User: The target is a bacterial 4Fe-4S ferredoxin-type domain-containing protein, and the binder is a nanobody.

Target: MAGHVTFLEERCKGCELCLSVCPRHIIVMRAETNAKGYHPATVERMDECTGCASCARMCPDSVITVERG

Starting design: QVQLVESGGGVVQPGRSLRLSCAASGSLSNLVLMGWYRQAPGKQRELVASIHVRYGHTNYADSVKGRFTISRDNSKNTMYLQMNSLKPEDTAVYYCYALLRDYYYDGYYYYTIYWGQGTQVTVSS

Here is the predicted structure of the unmutated complex.
């Protein structure tokens, strides 16, 4: 089952908690800060996303949306 | 280089407790998270618990919430998993893992995961 994840990067506070739960370890942090001064999370290898939504469930700021194809 | 050494596994009866330990050594200045995965026979490795080193936030799989507690002793670079009320479905090899911020490339910070060798936990009557 292929997945797709979207981050609302401007609301991300850079806590890195989503990295702990990604089974494929495809989450990275941008070096460039968002408007609030945080390094937001994103995905580098989307083709490896399984759509499990563990990252969305973990995120304390609710910035992650997961879809399955 | 990071080395992770697990201990505390064993064979126990249902309802009993075990405490797993994971000692970390090596280059730990960029350590972000530590945690535990487990792998039962014929199943994929699954996340059990994790703890954010800097902020102390914890996360648990739904199947272990209320029964397992992860903690860390910063002075010893040792992480623990207290496993109470063990059930046969908790039988697995438990792996310690550590997530480190490794390098910068092309606008991103990349992370590397280190794994321990695993410790067997068997829950049977």
């Amino acid at each position: 089952m292929a997945g797709h994840v979207t981050f609302l990067e401007e609301r991300c506070k850079g806590c890195e908690l989503c990295l702990s739960v990604c089974p494929r370890h495809i989450i990275v942090m941008r070096a460039e800060t968002n408007a609030k001064g945080y390094h937001p999370a994103t995905v580098e290898r989307m083709d490896e996303c399984t759509g499990c939504a563990s990252c969305a469930r973990m995120c304390p700021d609710s910035v992650i949306t997961v879809e399955r194809g | 280089q990071v080395q992770l050494v697990e201990s505390g596994g064993g064979v126990v009866q249902p309802g009993r407790s075990l405490r797993l330990s994971c000692a970390a050594s090596g280059s730990l200045s960029n350590l972000v998270l530590m945690g535990w995965y487990r792998q039962a026979p014929g199943k994929q490795r699954e996340l059990v618990a994790s703890i954010h080193v800097r902020y102390g936030h914890t996360n648990y799989a739904d199947s272990v919430k209320g029964r397992f507690t992860i903690s860390r002793d910063n002075s010893k670079n040792t992480m623990y998993l207290q496993m109470n009320s063990l059930k046969p479905e908790d039988t697995a090899v438990y792996y310690c893992y550590a997530l480190l911020r490794d390098y910068y490339y092309d606008g991103y910070y990349y992370y590397t995961i280190y794994w321990g060798q695993g410790t067997q936990v068997t829950v049977s009557s």

How does the nanobody sit?

Model: All structures and binding effects here come from computation, not experiment. Numbering runs sequentially along each chain, not by an antibody scheme.

The binder's CDR3 lies along a target strand, with Gly107 and Tyr109 making backbone hydrogen bonds to target Ala31 and Met29. Binder Tyr108 and Tyr110 cover the area around target Val28 and Glu44. Target Glu16 forms hydrogen bonds with binder His52 and Tyr111 and a salt bridge with binder Arg101. CDR1 and CDR2 meet the target helix carrying Leu17 and Ser20. This design is our initial reference, the best so far, on which each step is built and judged.

User: What does Ser50Arg + Tyr108Glu do to the binder?

Model: Ser50 in CDR2 grazes target Ser20, while Tyr108 rests against target Val28, Arg30, Thr42 and Glu44. Predicted binding is weaker, with no reliable pose. Glutamate may be repelled by target Glu44, though the bulky arginine could also be responsible.

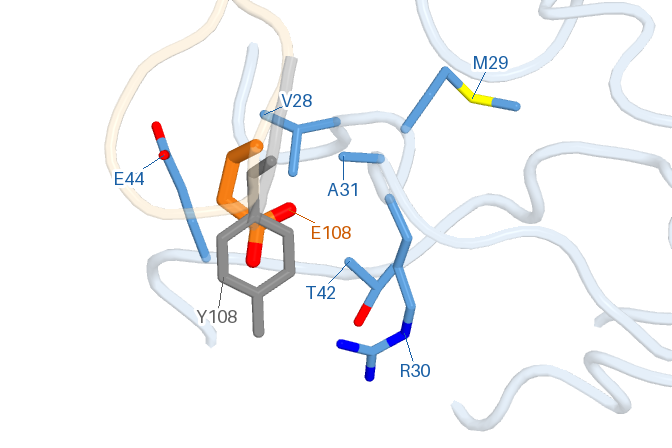
Tyr108Glu, with the old side chain gray, the new one orange and target residues, including Val28, Arg30, Thr42 and Glu44, blue. Dashes in these pictures mark polar contacts in a single prediction; some don't hold up in repeat predictions, and the text doesn't count them.

User: And Ser50Glu + Tyr108Val?

Model: The same serine by target Ser20 and tyrosine over target Val28 are replaced. Again predicted binding is weaker, and the placement is uncertain. Valine, like glutamate, probably covers less of the strand than a ring, but both steps also put a charge at binder position 50.

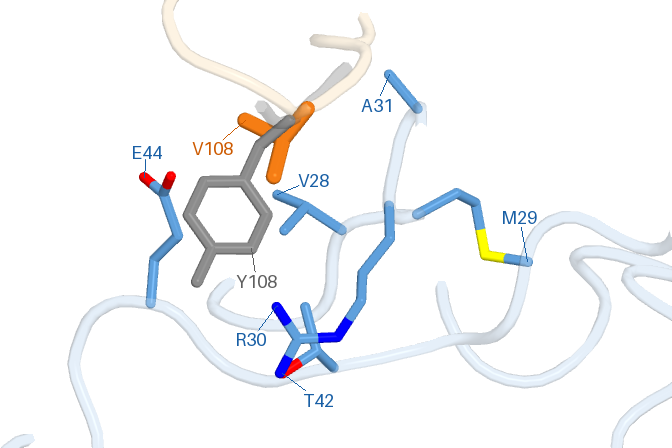
Tyr108Val near target Val28, Arg30, Thr42 and Glu44.

User: What about Ser50Leu + Ile113Pro?

Model: Ser50 has its light contact with target Ser20, and Ile113 in CDR3 leans on target His25. Predicted binding is much stronger, making this the reference. Leu50 packs against target Ser20, while Pro113 only brushes His25. Binder His52 loses its bond to the target Cys15 backbone, and Tyr109 its packing against target Met29. Leucine may fill space beside the helix without adding charge, but its effect cannot be separated from proline's.

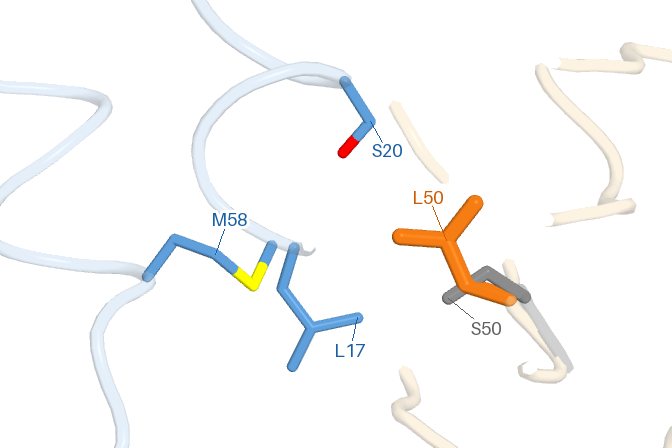
Ser50Leu near target Leu17, Ser20 and Met58, with the old binder laid onto the new pose.

User: How does Gly107Ile + Tyr110Leu fare?

Model: Gly107 pairs with the backbone of target Ala31. Tyr110 lies against target Val28 and Glu44, and in this reference also hydrogen-bonds to Glu44. The pair gives much weaker predicted binding and no dependable pose. Leucine cannot make that side-chain bond, and isoleucine may strain a loop shape that glycine allows.

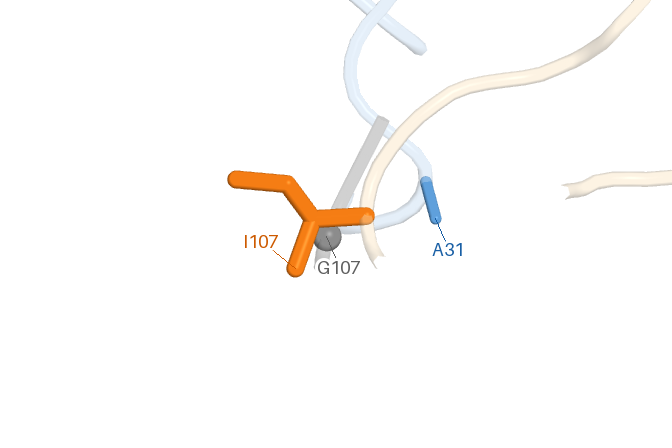
Gly107Ile beside target Ala31.

User: What happens with Tyr110His + Pro113Ile?

Model: Tyr110 spans target Val28 and Glu44, and Pro113 skims target His25. Predicted binding becomes much weaker, with the pose unresolved. Isoleucine merely restores the starting residue, so histidine's shorter reach is a suspect, although losing proline may matter too.

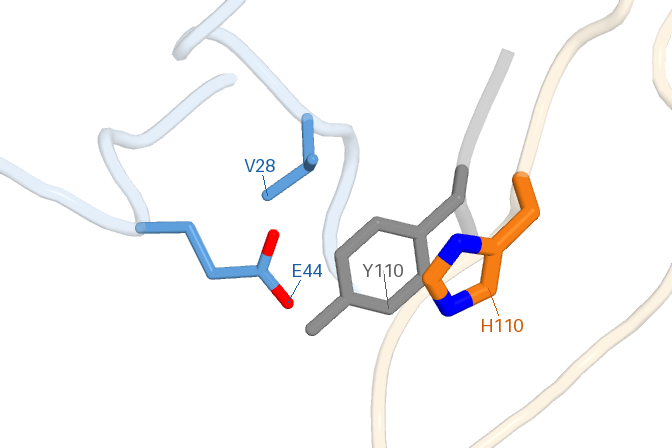
Tyr110His beside target Val28 and Glu44.

User: And Gly107Gln + Tyr110Arg?

Model: These replace the glycine bonded to target Ala31 and the tyrosine bonded to target Glu44. Binding is predicted to be much weaker, and no trustworthy pose emerges. Arginine could in principle pair with Glu44, but that may not make up for losing the ring or glycine's flexibility.

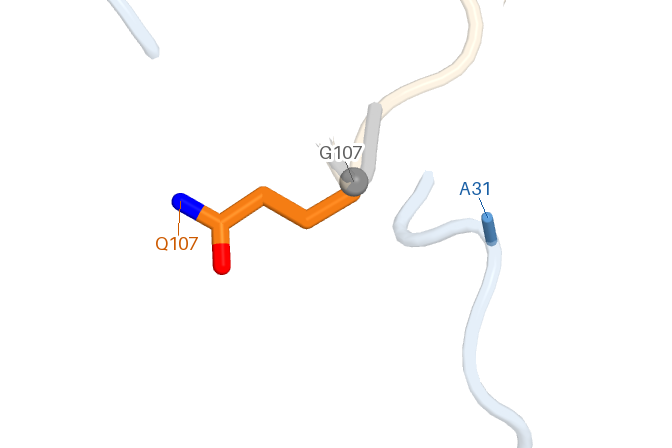
Gly107Gln beside target Ala31.

User: What follows from Tyr104Gly + Tyr110Glu?

Model: Tyr104 in CDR3 rests on target Ala31, and Tyr110 on target Val28 and Glu44. Predicted binding is far weaker, and the new contacts cannot be assigned. Plausible causes are lost aromatic packing and a negative charge facing target Glu44.

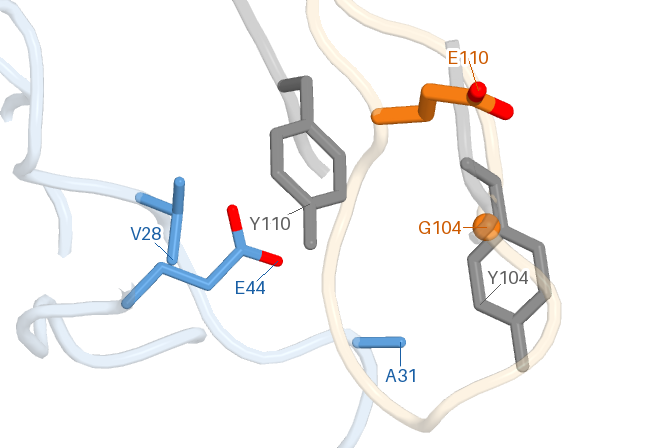
Tyr110Glu and Tyr104Gly with target Val28, Ala31 and Glu44.

User: How about Leu99Ile + Tyr104Arg?

Model: Leu99 in CDR3 touches target Leu19, and Tyr104 touches target Ala31. The result is much weaker predicted binding. Yet Ile99 reaches both Leu19 and Ser20 on the target, and Arg104 still meets Ala31. Binder Tyr97 also gains a bond to the target Ser20 backbone, and Tyr108 gains packing against target Glu44. These contacts do not explain the loss.

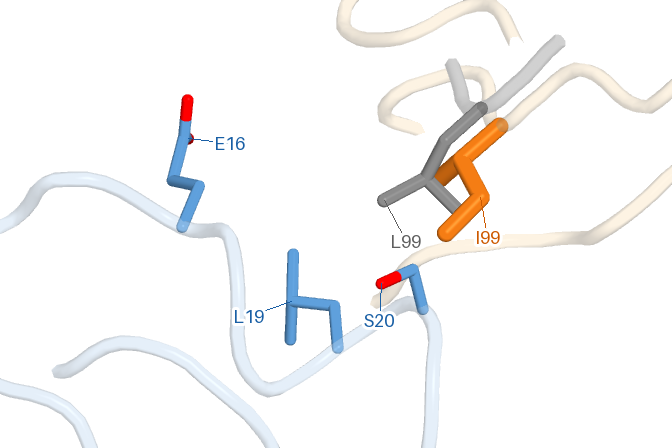
Leu99Ile among target Glu16, Leu19 and Ser20.

User: What does Tyr97Thr + Tyr108Glu give?

Model: Tyr97, at the base of CDR3, sits against target Ser20, while Tyr108 covers target Val28, Arg30 and Thr42. Predicted binding comes out much weaker, without a reliable pose. Shrinking both rings probably removes packing from the helix and the strands at once.

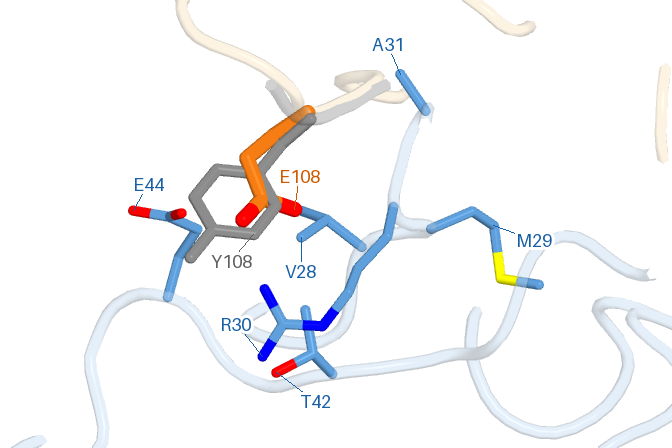
Tyr108Glu near target Val28, Arg30, Thr42 and Glu44.

User: And His57Tyr + Pro113Lys?

Model: In the reference, His57 in CDR2 has no lasting target contact, and Pro113 hardly reaches target His25. Predicted binding is stronger, so both mutations join the reference. Tyr57 hydrogen-bonds to the target Cys15 backbone and packs against Cys15 and Leu17. Lys113 bonds to the backbone of target Ser20 and Cys22 and lies against Ser20 and His25. Binder Tyr97 gains a bond to target Ser20. Lysine's amine likely suits the carbonyls exposed at the helix end, though either mutation could drive the gain.

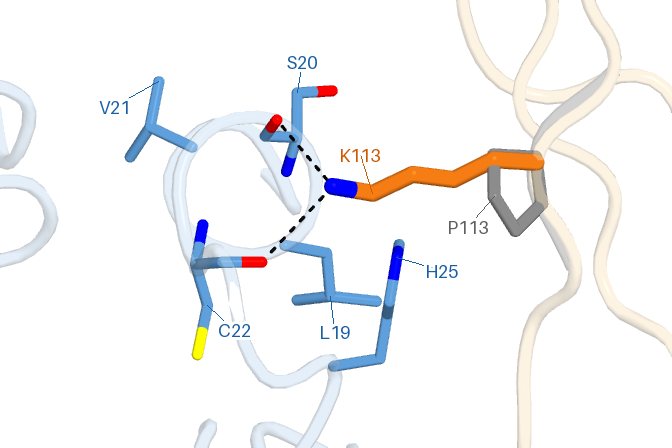
Pro113Lys beside target Leu19, Ser20, Val21, Cys22 and His25.

User: What about Asn59Thr + Asp106Gly?

Model: Asn59 in CDR2 contacts target Met58, whereas Asp106 in CDR3 has no steady target partner. This step makes predicted binding weaker. Thr59 keeps the Met58 contact, and binder Lys113 adds a bond to the target Leu19 backbone, so the contacts offer no explanation. Glycine might loosen the loop.

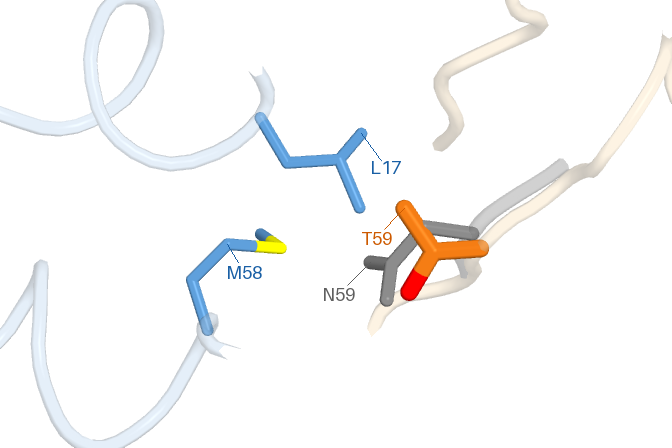
Asn59Thr near target Leu17 and Met58.

User: How does His52Trp + Lys113Tyr do?

Model: His52 in CDR2 hydrogen-bonds to target Glu16, and Lys113 to the backbone of target Ser20 and Cys22. Predicted binding is much weaker, and the binder has no convincing placement. The larger rings may crowd these polar sites while failing to reproduce their bonds.

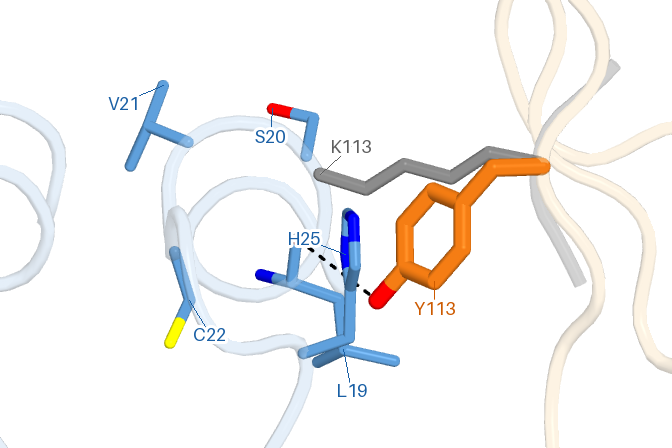
Lys113Tyr near target Ser20, Cys22 and His25.

User: And Val53Ile + Leu99Ile?

Model: Val53 in CDR2 makes no persistent target contact, and Leu99 meets target Leu19. Here predicted binding is weaker. Ile99 again touches target Leu19 and Ser20. Binder Leu50 shifts from target Ser20 to Met58, and Tyr108 picks up target Glu44, while Tyr97 and Tyr110 lose their bonds to target Ser20 and Glu44, respectively. Isoleucine's branching near the backbone may disturb its neighbours, but neither step containing Leu99Ile isolates it.

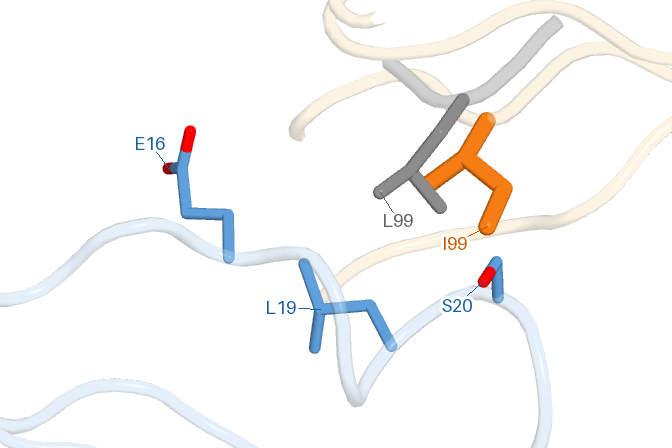
Leu99Ile beside target Glu16, Leu19 and Ser20.

User: What happens with Asn59Gly + Tyr110Gly?

Model: Asn59 lies on target Met58, and Tyr110 on target Val28 and Glu44. Without these side chains, predicted binding is far weaker and the pose is uncertain. Lost packing and a floppier backbone are both likely contributors.

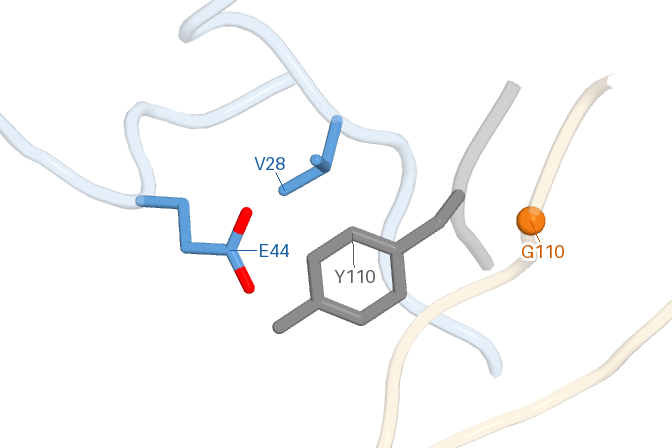
Tyr110Gly beside target Val28 and Glu44.

User: What about Val32Ala + Asn59Thr?

Model: Val32 in CDR1 presses against target Glu16, and Asn59 against target Met58. Predicted binding is stronger, and this becomes the reference. Ala32 only grazes Glu16, Thr59 stays on Met58, and binder Arg101 loses its salt bridge to Glu16, so the contacts do not readily explain the gain. Because Asn59Thr accompanies a loss when paired with Asp106Gly, the partner mutation seems to matter. Alanine may ease crowding near target Glu16.

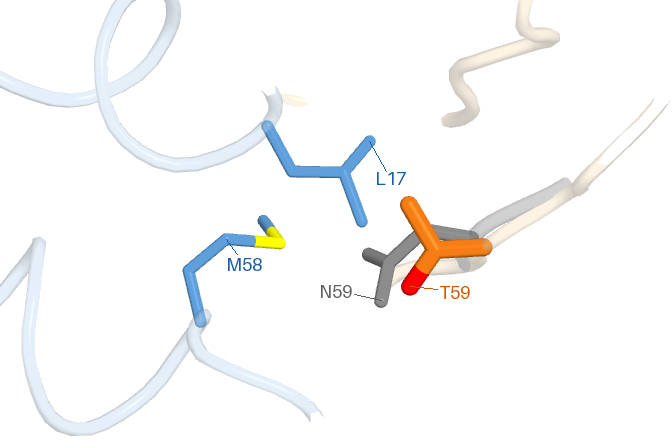
Asn59Thr beside target Leu17 and Met58.

User: And Tyr110Arg + Lys113Val?

Model: Tyr110 covers target Val28 and bonds to Glu44, while Lys113 now bonds to the backbone of target Leu19, Ser20 and Cys22. Predicted binding is much weaker. Arg110 forms a salt bridge with target Glu44 but gives up the Val28 packing, and Val113 only brushes target His25. Binder Tyr97 loses its bond to target Ser20, although His52 regains the target Cys15 backbone and Arg101 regains target Glu16. Salt bridges apparently cannot compensate for the lost ring and lysine bonds together.

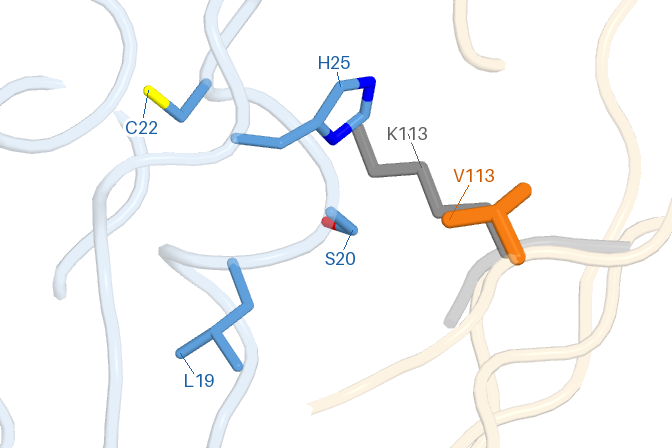
Lys113Val near target Leu19, Ser20, Cys22 and His25.

User: Which design is best overall?

Model: It carries Val32Ala + Ser50Leu + His57Tyr + Asn59Thr + Ile113Lys relative to the start. Its predicted binding is much stronger than the starting design's, and its interface is modelled with moderate confidence.

Final design: QVQLVESGGGVVQPGRSLRLSCAASGSLSNLALMGWYRQAPGKQRELVALIHVRYGYTTYADSVKGRFTISRDNSKNTMYLQMNSLKPEDTAVYYCYALLRDYYYDGYYYYTKYWGQGTQVTVSS

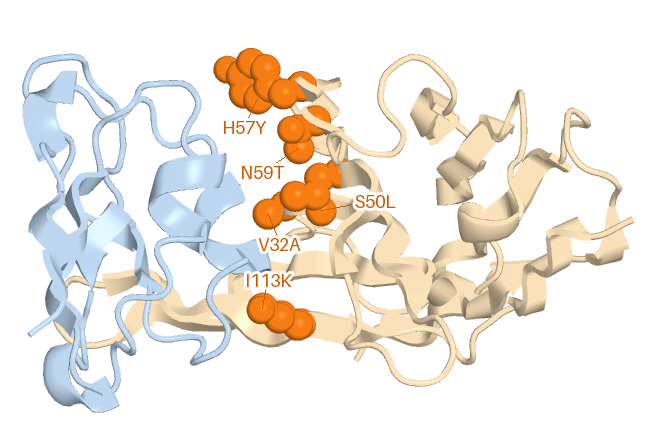
The whole final complex, with the target pale blue, the binder pale orange and side chains that differ from the start as orange spheres.

User: What does this target want from a binder?

Model: The predictions favor an aromatic CDR3 along the target strand, with binder Gly107 and Tyr109 pairing with its backbone, Tyr104 on target Ala31, and Tyr108 and Tyr110 over target Val28. Tyr110 offers both a flat surface and a hydrogen bond to target Glu44. Every step replacing it gives much weaker predicted binding, though always alongside another mutation.

Around the target helix, they favor leucines at binder positions 50 and 99, Tyr97 against target Ser20, and a lysine at 113 that reaches backbone carbonyls. Binder His52 and Tyr111 supply hydrogen bonds to target Glu16, where a salt bridge appears dispensable. The best design also has a small residue at 32, tyrosine at 57 and threonine at 59, none tested alone.

The predictions argue against stripping the CDR3 rings, placing acids near target Glu44, enlarging binder Gly107 or His52, or swapping Leu99 for isoleucine. Added contacts alone do not ensure stronger predicted binding.